The binder covers a patch of β-sheet and neighboring loops on a VCBS repeat-containing protein from an Acidobacteriota bacterium. Aromatic and aliphatic side chains make up much of this surface, with several acidic residues alongside. The binder starts with its second helix lying across the patch, helped by its first helix and C-terminal loop.

Target sequence: MSNDVTRILRKHFREKFPTVSNCTNPDENVAKPWPYLDEDIKIVKAYSSKTAWSVARVQLEEYRCDGPSDDAFVDQWFVSSPRLEVTFLDAGMWLVDAGDYDNDGRSELVFSIDRYNRGGYELFYGDFEKRVTFVFHYH

Starting binder: DEEFLRKLFEKLFELGEESGLPDVFLLIAIRFFAMITLAEEKGKSAEEKIQEVLEELAKVIKEAKERGEDLKEVAKEFWKKEFGEPLKTLAERQ

The predicted pose of the binder on its target:
């Protein structure tokens, strides 16, 4: 992934999470404001189409408190265009499939989501500006 | 429309169990739902095309099973023909 894409993703991440709490003292389990650095923002997974788009899983790591983390420590998915336009998609999901499902030259992304009704999915379309959620009751 | 989806998914689940490939058929179901959604956005119907693909898939799996062919490879080639390269052919960057 290029340095320009990484920088832009981190910029958008900071805009979404301007303040984050963590535990800096292992003897205290009390979350306090934590001034994270750019290198603390990890790009855990990234995928690129052959033609245009990058999609990336971005998050902080090393939440040190007991209990549920700040949302910044959960996978945050962003898509970037070739012109470095970045869109936040959603969090807490897995990339399942990608392609041009209706052969219109625009790509779509499908994620599995662990929220709501368990086994849910989200389809991102219309240059990733539109979404629909759906659930299969397979079991 | 909702009846079509119900019957479609029931048939796909049945094929997945019969073939021993439930995960592959779940991916196919997800792809079909996306196709229906995108077609409806454009004021079109994908139901006829999906039914044709489903019927061909069922025939291909049945014939492959009768010939003792590798059902996973047959399903993989069918997917490639109908939907193009699988997800893992996207360039991963780590």
């Amino acid at each position: 992934m290029s340095n320009d894409v990484t920088r832009i993703l981190r910029k958008h991440f900071r805009e979404k999470f301007p303040t984050v709490s963590n535990c800096t003292n292992p003897d205290e389990n009390v979350a306090k404001p934590w001034p994270y650095l750019d290198e603390d923002i990890k790009i855990v997974k990234a995928y690129s189409s052959k033609t245009a788009w990058s999609v990336a899983r971005v998050q902080l790591e090393e939440y040190r408190c007991d209990g549920p983390s700040d949302d910044a420590f959960v996978d945050q998915w962003f898509v970037s265009s070739p012109r470095l336009e970045v869109t936040f998609l959603d969090a807490g999901m897995w990339l399942v499939d990608a392609g041009d499902y209706d052969n219109d030259g625009r790509s779509e992304l499908v994620f599995s989501i662990d929220r709501y009704n368990r086994g849910g999915y989200e389809l991102f379309y219309g240059d990733f500006e539109k979404r629909v959620t759906f659930v299969f009751h397979y079991h | 429309d909702e009846e079509f989806l119900r019957k479609l998914f029931e048939k796909l689940f049945e094929l997945g169990e019969e073939s021993g490939l439930p995960d592959v058929f779940l991916l196919i179901a997800i792809r079909f739902f996306a196709m229906i959604t995108l077609a409806e956005e454009k004021g079109k119907s994908a139901e006829e095309k999906i039914q044709e693909v489903l019927e061909e898939l069922a025939k291909v799996i049945k014939e492959a099973k009768e010939r003792g062919e590798d059902l996973k490879e047959v399903a993989k080639e069918f997917w490639k023909k109908e939907f193009g390269e699988p997800l893992k052919t996207l360039a991963e960057r780590q």

All structures and outcomes here are computed rather than measured, so read every effect on binding as a prediction.

## Candidate 1: F33W

Binder Phe33, in helix 2, rests against target Phe134. Per the model, F33W probably does not alter affinity. The larger ring keeps that contact and reaches target Tyr121, Glu122, Leu123 and Val132, so touching more residues is not automatically a gain. The starting design stays.

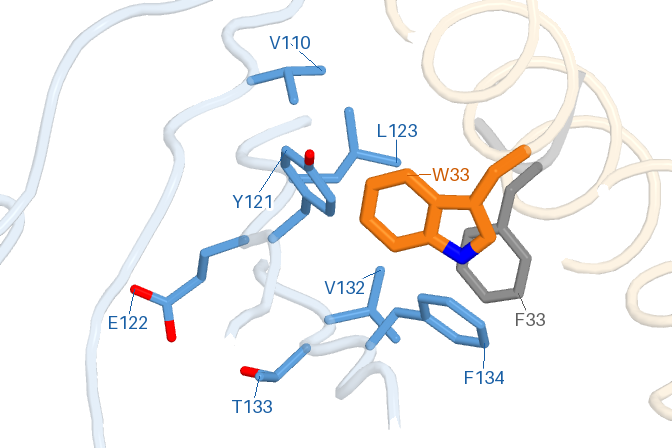
F33W, with the old side chain gray, the new one orange, and target residues including Tyr121, Leu123 and Phe134 blue. Only one of the repeated predictions is pictured each time, with dashes for its possible hydrogen bonds; the text follows the consensus of the predictions, so the two can differ.

## Candidate 2: K42F and Q94R

Lys42 in helix 2 forms salt bridges with target Asp102 and Asp104, while the binder's terminal Gln94 grazes target Val44 and Lys45. Think of this pair as a predicted downgrade, and it is dropped. The model cannot place the variant reliably. Losing the salt bridges is a plausible cause, though neither mutation is isolated here.

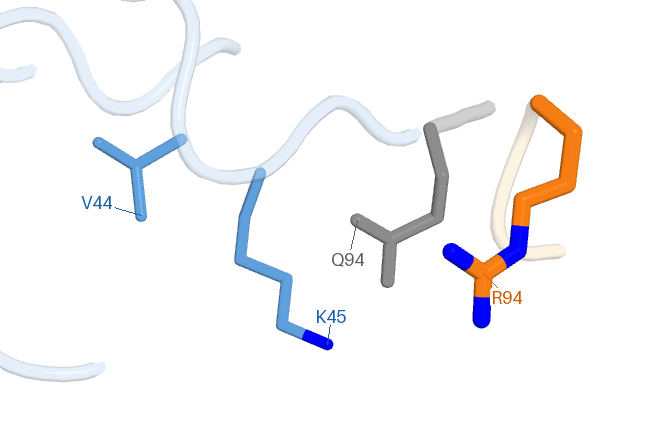
Q94R near target Val44 and Lys45.

## Candidate 3: F13Y and E41F

Phe13 in helix 1 leans on target Tyr138. Glu41 in helix 2 hydrogen-bonds to target Tyr125 and pairs with Lys130. This variant is predicted to associate far less readily than the starting design, and no dependable pose emerges. Phenylalanine can make neither of the glutamate's polar interactions, which may explain it, but the added hydroxyl at position 13 could also matter.

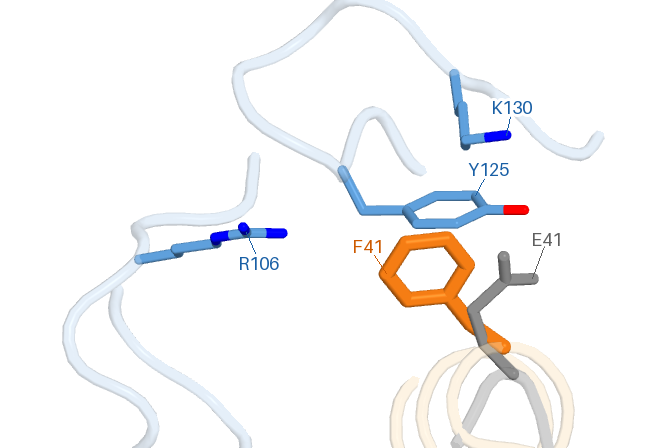
E41F with target Arg106, Tyr125 and Lys130.

## Candidate 4: L90A

Leu90, in the binder's C-terminal loop, only brushes target Ser48 and Ser49. Per the model, L90A probably boosts affinity, and this becomes the best design so far.

The binder shifts, leaving Ala90 in light contact with target Leu95, Val96 and Asp97. Binder Phe9 gains target Tyr121 and Phe134, and binder Phe33 gains target Leu123, while binder Leu26 leaves target Phe136. Trimming a bulky side chain that made little contact may let the helices settle better.

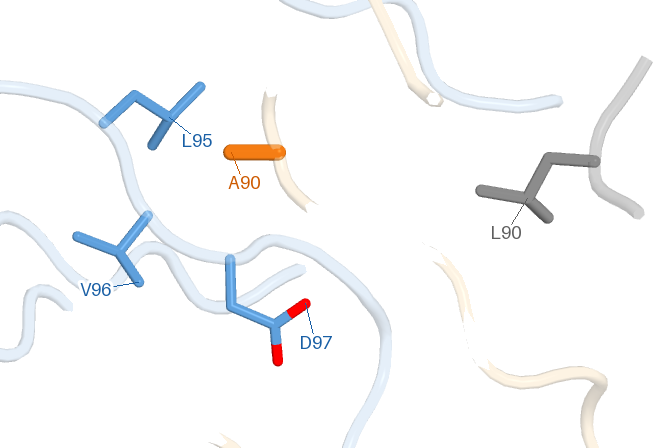
L90A beside target Leu95, Val96 and Asp97, with the old binder overlaid on the new pose.

## Candidate 5: F13L and L38V

Binder Phe13 now has no steady partner, while Leu38 in helix 2 sits against target Asp102, Glu108 and Tyr125. Think of these mutations as a modeled downgrade, so neither is kept.

In a shifted pose, Leu13 reaches target Tyr138, but Val38 misses target Tyr125, and helix 1 loses packing against target Tyr121 and Phe134. Valine may be too short here, although either mutation could drive the shift.

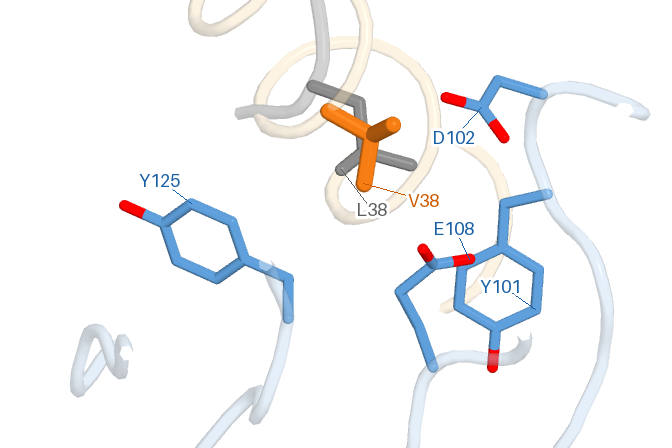
L38V among target Tyr101, Asp102, Glu108 and Tyr125.

## Candidate 6: Q94W

Binder Gln94 makes only glancing contact with target Ala46. The Q94W variant is expected to associate about as readily as the best design so far, which stands. Tryptophan hydrogen-bonds to the backbone of target Tyr47 and meets a broad patch including Trp53, Leu109 and Phe128. These contacts do not explain the lack of gain.

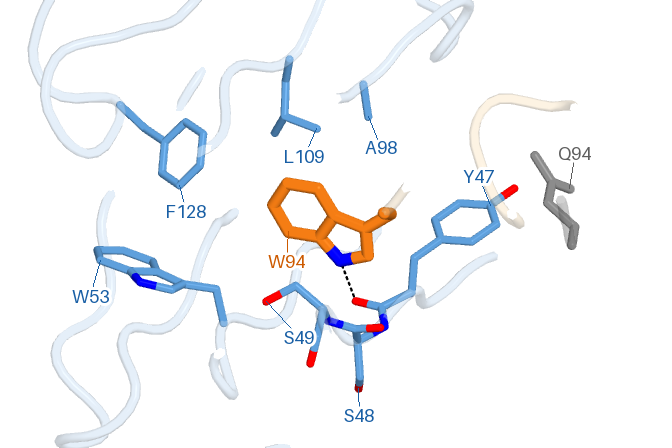
Q94W near target Tyr47, Trp53, Leu109 and Phe128, with the old binder overlaid on the new pose.

## Candidate 7: R6Y and E41A

Arg6 in helix 1 skims target Phe134, and binder Glu41 lies against target Tyr125 while pairing with Lys130. Per the model, the combination probably lowers affinity sharply, and it is discarded. There is no trustworthy pose to inspect. A second large drop involving Glu41 points toward that residue without clearing R6Y.

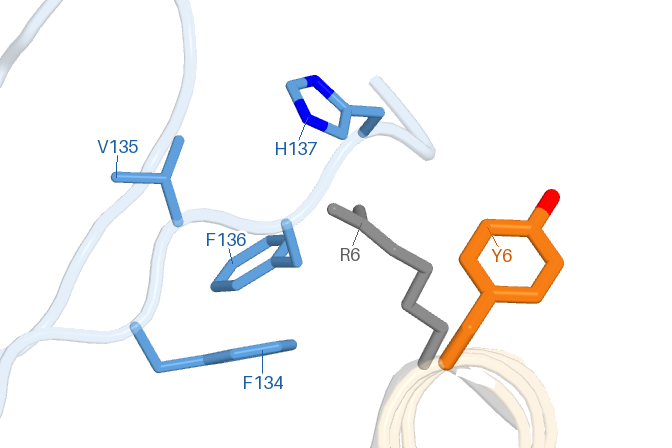
R6Y near target Phe134, Phe136 and His137, with the variant overlaid on the earlier pose.

## Candidate 8: E2R

Glu2, at the start of helix 1, lightly touches target Phe134. Think of E2R as a predicted downgrade, so glutamate stays. Arg2 finds no steady partner, the pose moves, and binder Arg93 loses its salt bridge to target Asp97 and its hydrogen bond to the Ala98 backbone. The charge reversal seems to act indirectly, through how the binder sits.

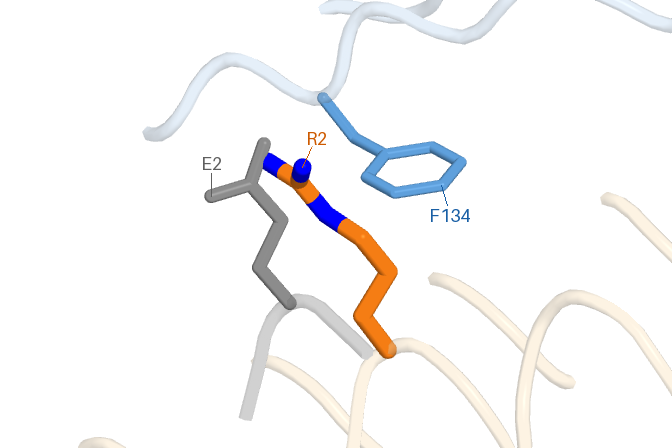
E2R beside target Phe134.

## Candidate 9: F9L and E41A

Phe9 in helix 1 nestles among target Tyr121, Phe134 and Phe136, while binder Glu41 still engages target Tyr125 and Lys130. The variant is computed to associate far less readily than the best design so far and is set aside. Its placement is uncertain, but removing both an aromatic ring and a charge pair plausibly weakens the grip of both helices.

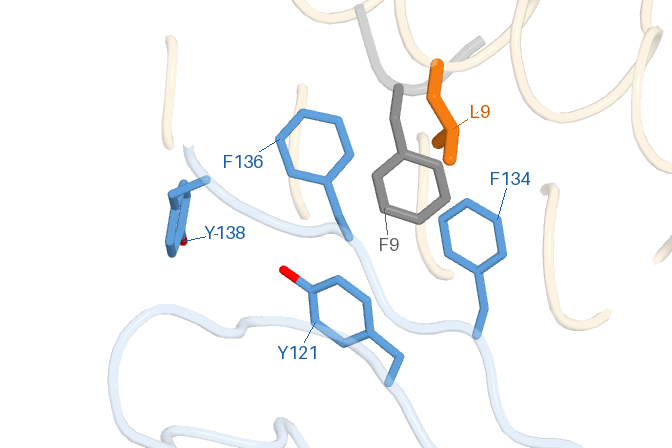
F9L with target Tyr121, Phe134, Phe136 and Tyr138.

## Candidate 10: R31E and E41Y

Arg31 in helix 2 pairs with target Asp97 and lies on Tyr101, and binder Glu41 contacts target Tyr125 and Lys130. Per the model, these mutations probably cut affinity heavily, so neither carries forward. No reliable pose results. Glu31 might repel target Asp97, and Tyr41 cannot form a salt bridge, so both may contribute.

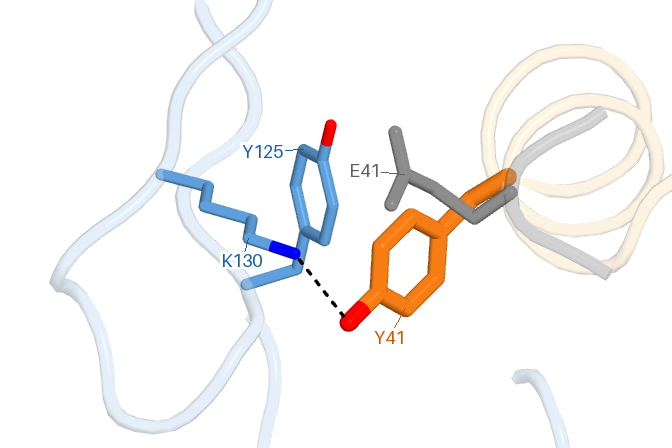
E41Y beside target Tyr125 and Lys130.

## Candidate 11: R31M and K42R

Binder Arg31 and Lys42 form salt bridges with target Asp97 and Asp102, respectively. Think of this pair as a large predicted downgrade, and it is not kept. The model settles on no convincing arrangement. Methionine removes one positive charge and arginine reshapes the other, but their effects cannot be separated.

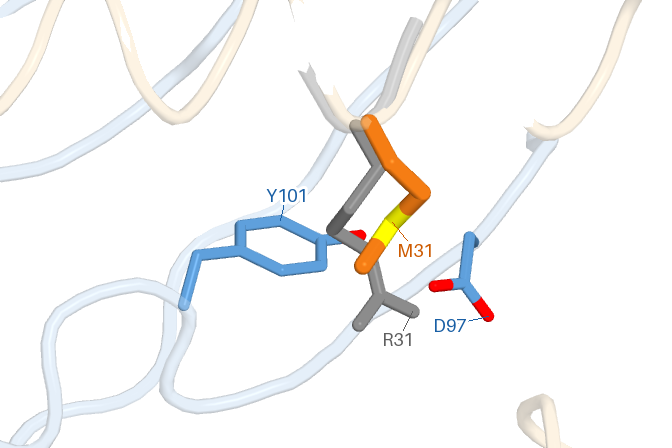
R31M beside target Asp97 and Tyr101.

## Candidate 12: E2Q and R6Q

Glu2 and Arg6 in helix 1 both just graze target Phe134. The double glutamine variant is predicted to associate far more readily than the best design so far and takes its place, with L90A retained.

Gln2 now rests on target Phe134. Gln6 lies against target Phe136 and hydrogen-bonds to the His137 backbone, and binder Glu10 also reaches Phe136. Neutral amides may suit this aromatic stretch better than charged groups while still bonding to exposed backbone. The credit belongs to the pair.

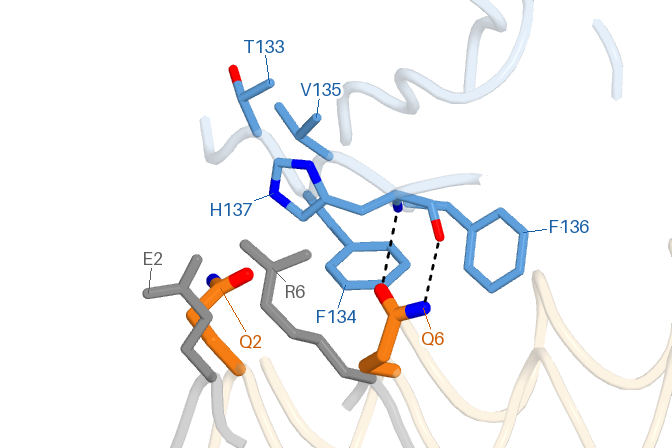
E2Q and R6Q along target Thr133 through His137.

## Candidate 13: R31H and K81E

Binder Arg31 still engages target Asp97 and Tyr101, whereas Lys81 in helix 4 has no steady target contact. Per the model, the pair probably leaves affinity unchanged, and it is not adopted.

His31 keeps target Tyr101 but loses the salt bridge, while binder Gln2 gains a hydrogen bond to the backbone of target Thr133. That bridge thus appears dispensable, at least in this background, so its loss alone may not explain the earlier drops.

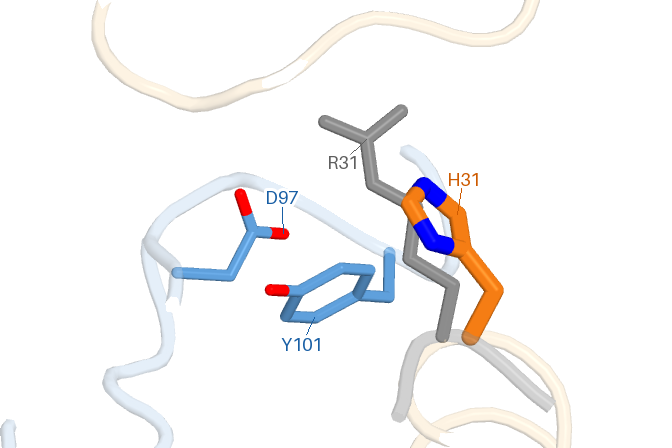
R31H beside target Asp97 and Tyr101.

## Candidate 14: L26E

Leu26 in helix 2 touches target Tyr121. Think of L26E as neutral for predicted binding, so leucine stays. Glutamate keeps the contact and adds a hydrogen bond to the tyrosine, perhaps just repaying the cost of drawing a charge partly out of water.

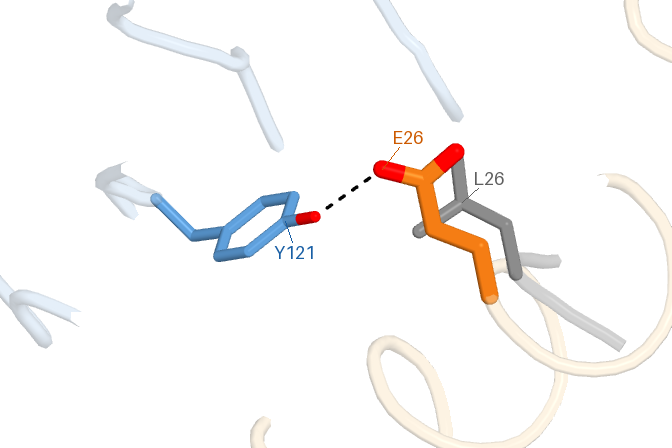
L26E beside target Tyr121.

## Candidate 15: F13M and T37I

Binder Phe13 now contacts target Phe136, and Thr37 in helix 2 sits on target Leu123 and Val132. This variant is expected to associate more readily than the best design so far, and both mutations carry forward.

Ile37 covers target Val132 and Phe134, while Met13 has no steady partner. The pose shifts, bringing binder Leu26, Ala29 and Ile30 onto target Phe136 as helix 1 gives up some packing. Isoleucine plausibly suits this nonpolar patch better than threonine, though F13M may also make room for helix 2.

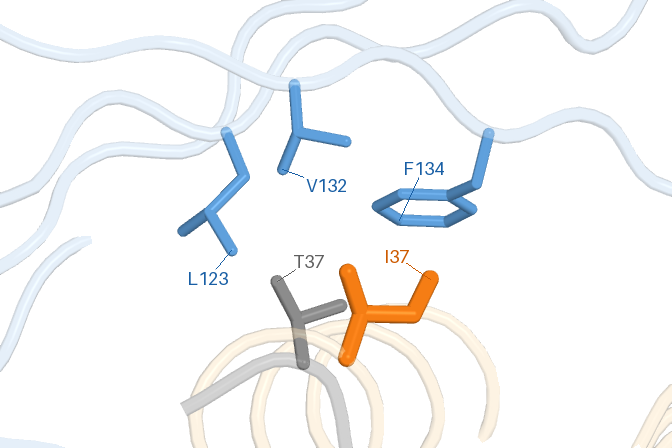
T37I with target Leu123, Val132 and Phe134.

## Candidate 16: I30D and K42Q

Ile30 in helix 2 fits among target Val96, Val110, Tyr121 and Phe136, and binder Lys42 bridges target Asp102 and Asp104. Per the model, these mutations probably lower affinity greatly, and they are rejected. No pose is dependable, but placing a charge in a hydrophobic cluster and removing salt bridges could each be costly.

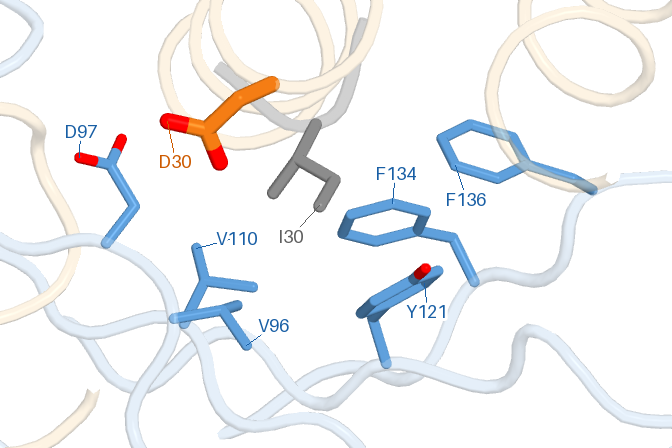
I30D near target Val96, Val110, Tyr121 and Phe136, with the variant overlaid on the earlier pose.

## Candidate 17: I30V and I61L

Binder Ile30 occupies that same cluster, while Ile61 in helix 3 makes no consistent target contact. Think of the pair as a major predicted downgrade, so both isoleucines stay.

Val30 keeps target Val110 and Tyr121 but loses Val96 and Phe136, and binder Leu26 and Ala29 also leave Phe136. One missing methyl group may loosen the cluster, though I61L could disturb the binder's own packing.

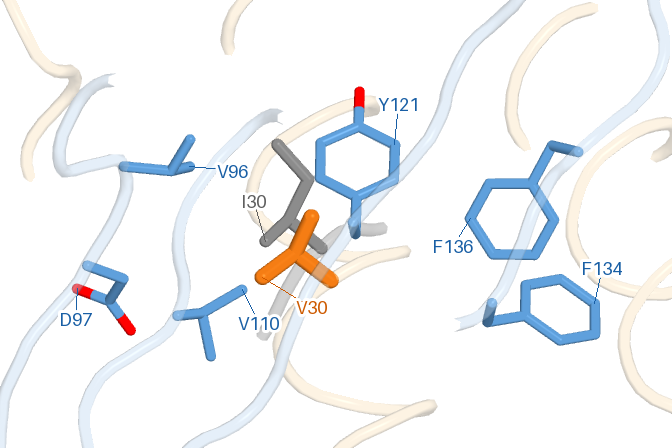
I30V with target Val96, Val110, Tyr121 and Phe136.

## Candidate 18: Q94R

Binder Gln94 now rests on target Trp94. The Q94R variant is predicted to associate about as readily as the best design so far, which stays. Arg94 finds no lasting contact, and binder Arg93 loses packing against target Asp97. This tolerance suggests that K42F caused the drop in candidate 2, although the background differs.

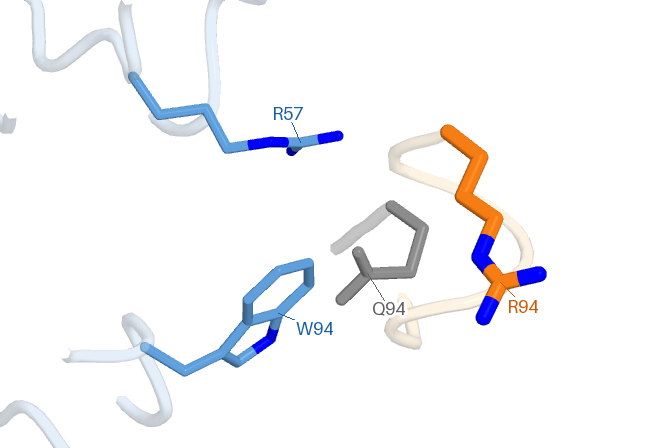
Q94R near target Arg57 and Trp94.

## The resulting design

The overall best is candidate 15, carrying E2Q, R6Q, F13M, T37I and L90A. It is predicted to bind far better than the start, with a confidently modeled interface.

Final binder: DQEFLQKLFEKLMELGEESGLPDVFLLIAIRFFAMIILAEEKGKSAEEKIQEVLEELAKVIKEAKERGEDLKEVAKEFWKKEFGEPLKTAAERQ

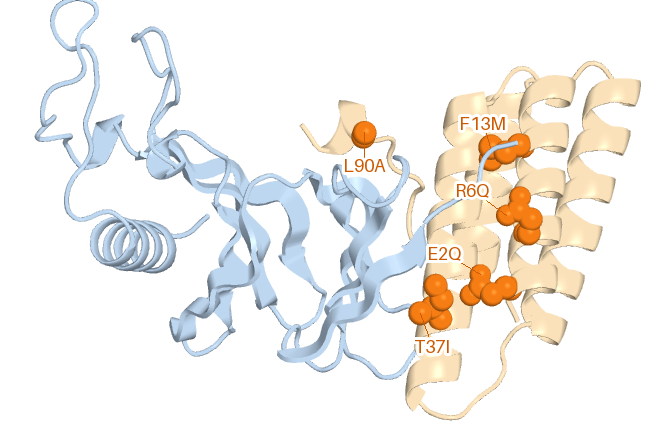
The final complex, with the target pale blue, the binder pale orange, and side chains changed from the start as orange spheres.

## What this target wants

The predictions favor a hydrophobic face on helix 2: isoleucine at 30 among target Val96, Val110, Tyr121 and Phe136, an aromatic ring at 33, and aliphatic side chains such as Ile37 and Leu38. Beside that face, they favor binder Glu41 against target Tyr125 and binder Lys42 against target Asp102 and Asp104. Binder position 31 covers target Tyr101 with either arginine or histidine.

On helix 1, they favor glutamines at 2 and 6 together, with Gln6 bonding to target His137 and His139, and binder Phe9 resting on target Phe136. In the binder's tail, alanine is preferred over leucine at 90, while extra bulk at 94 brings no predicted gain.

They argue against arginine at binder position 2, shrinking or charging Ile30, and replacing Glu41 or Lys42. The last three positions were only changed alongside other mutations, so those cautions rest on a consistent pattern rather than isolated tests.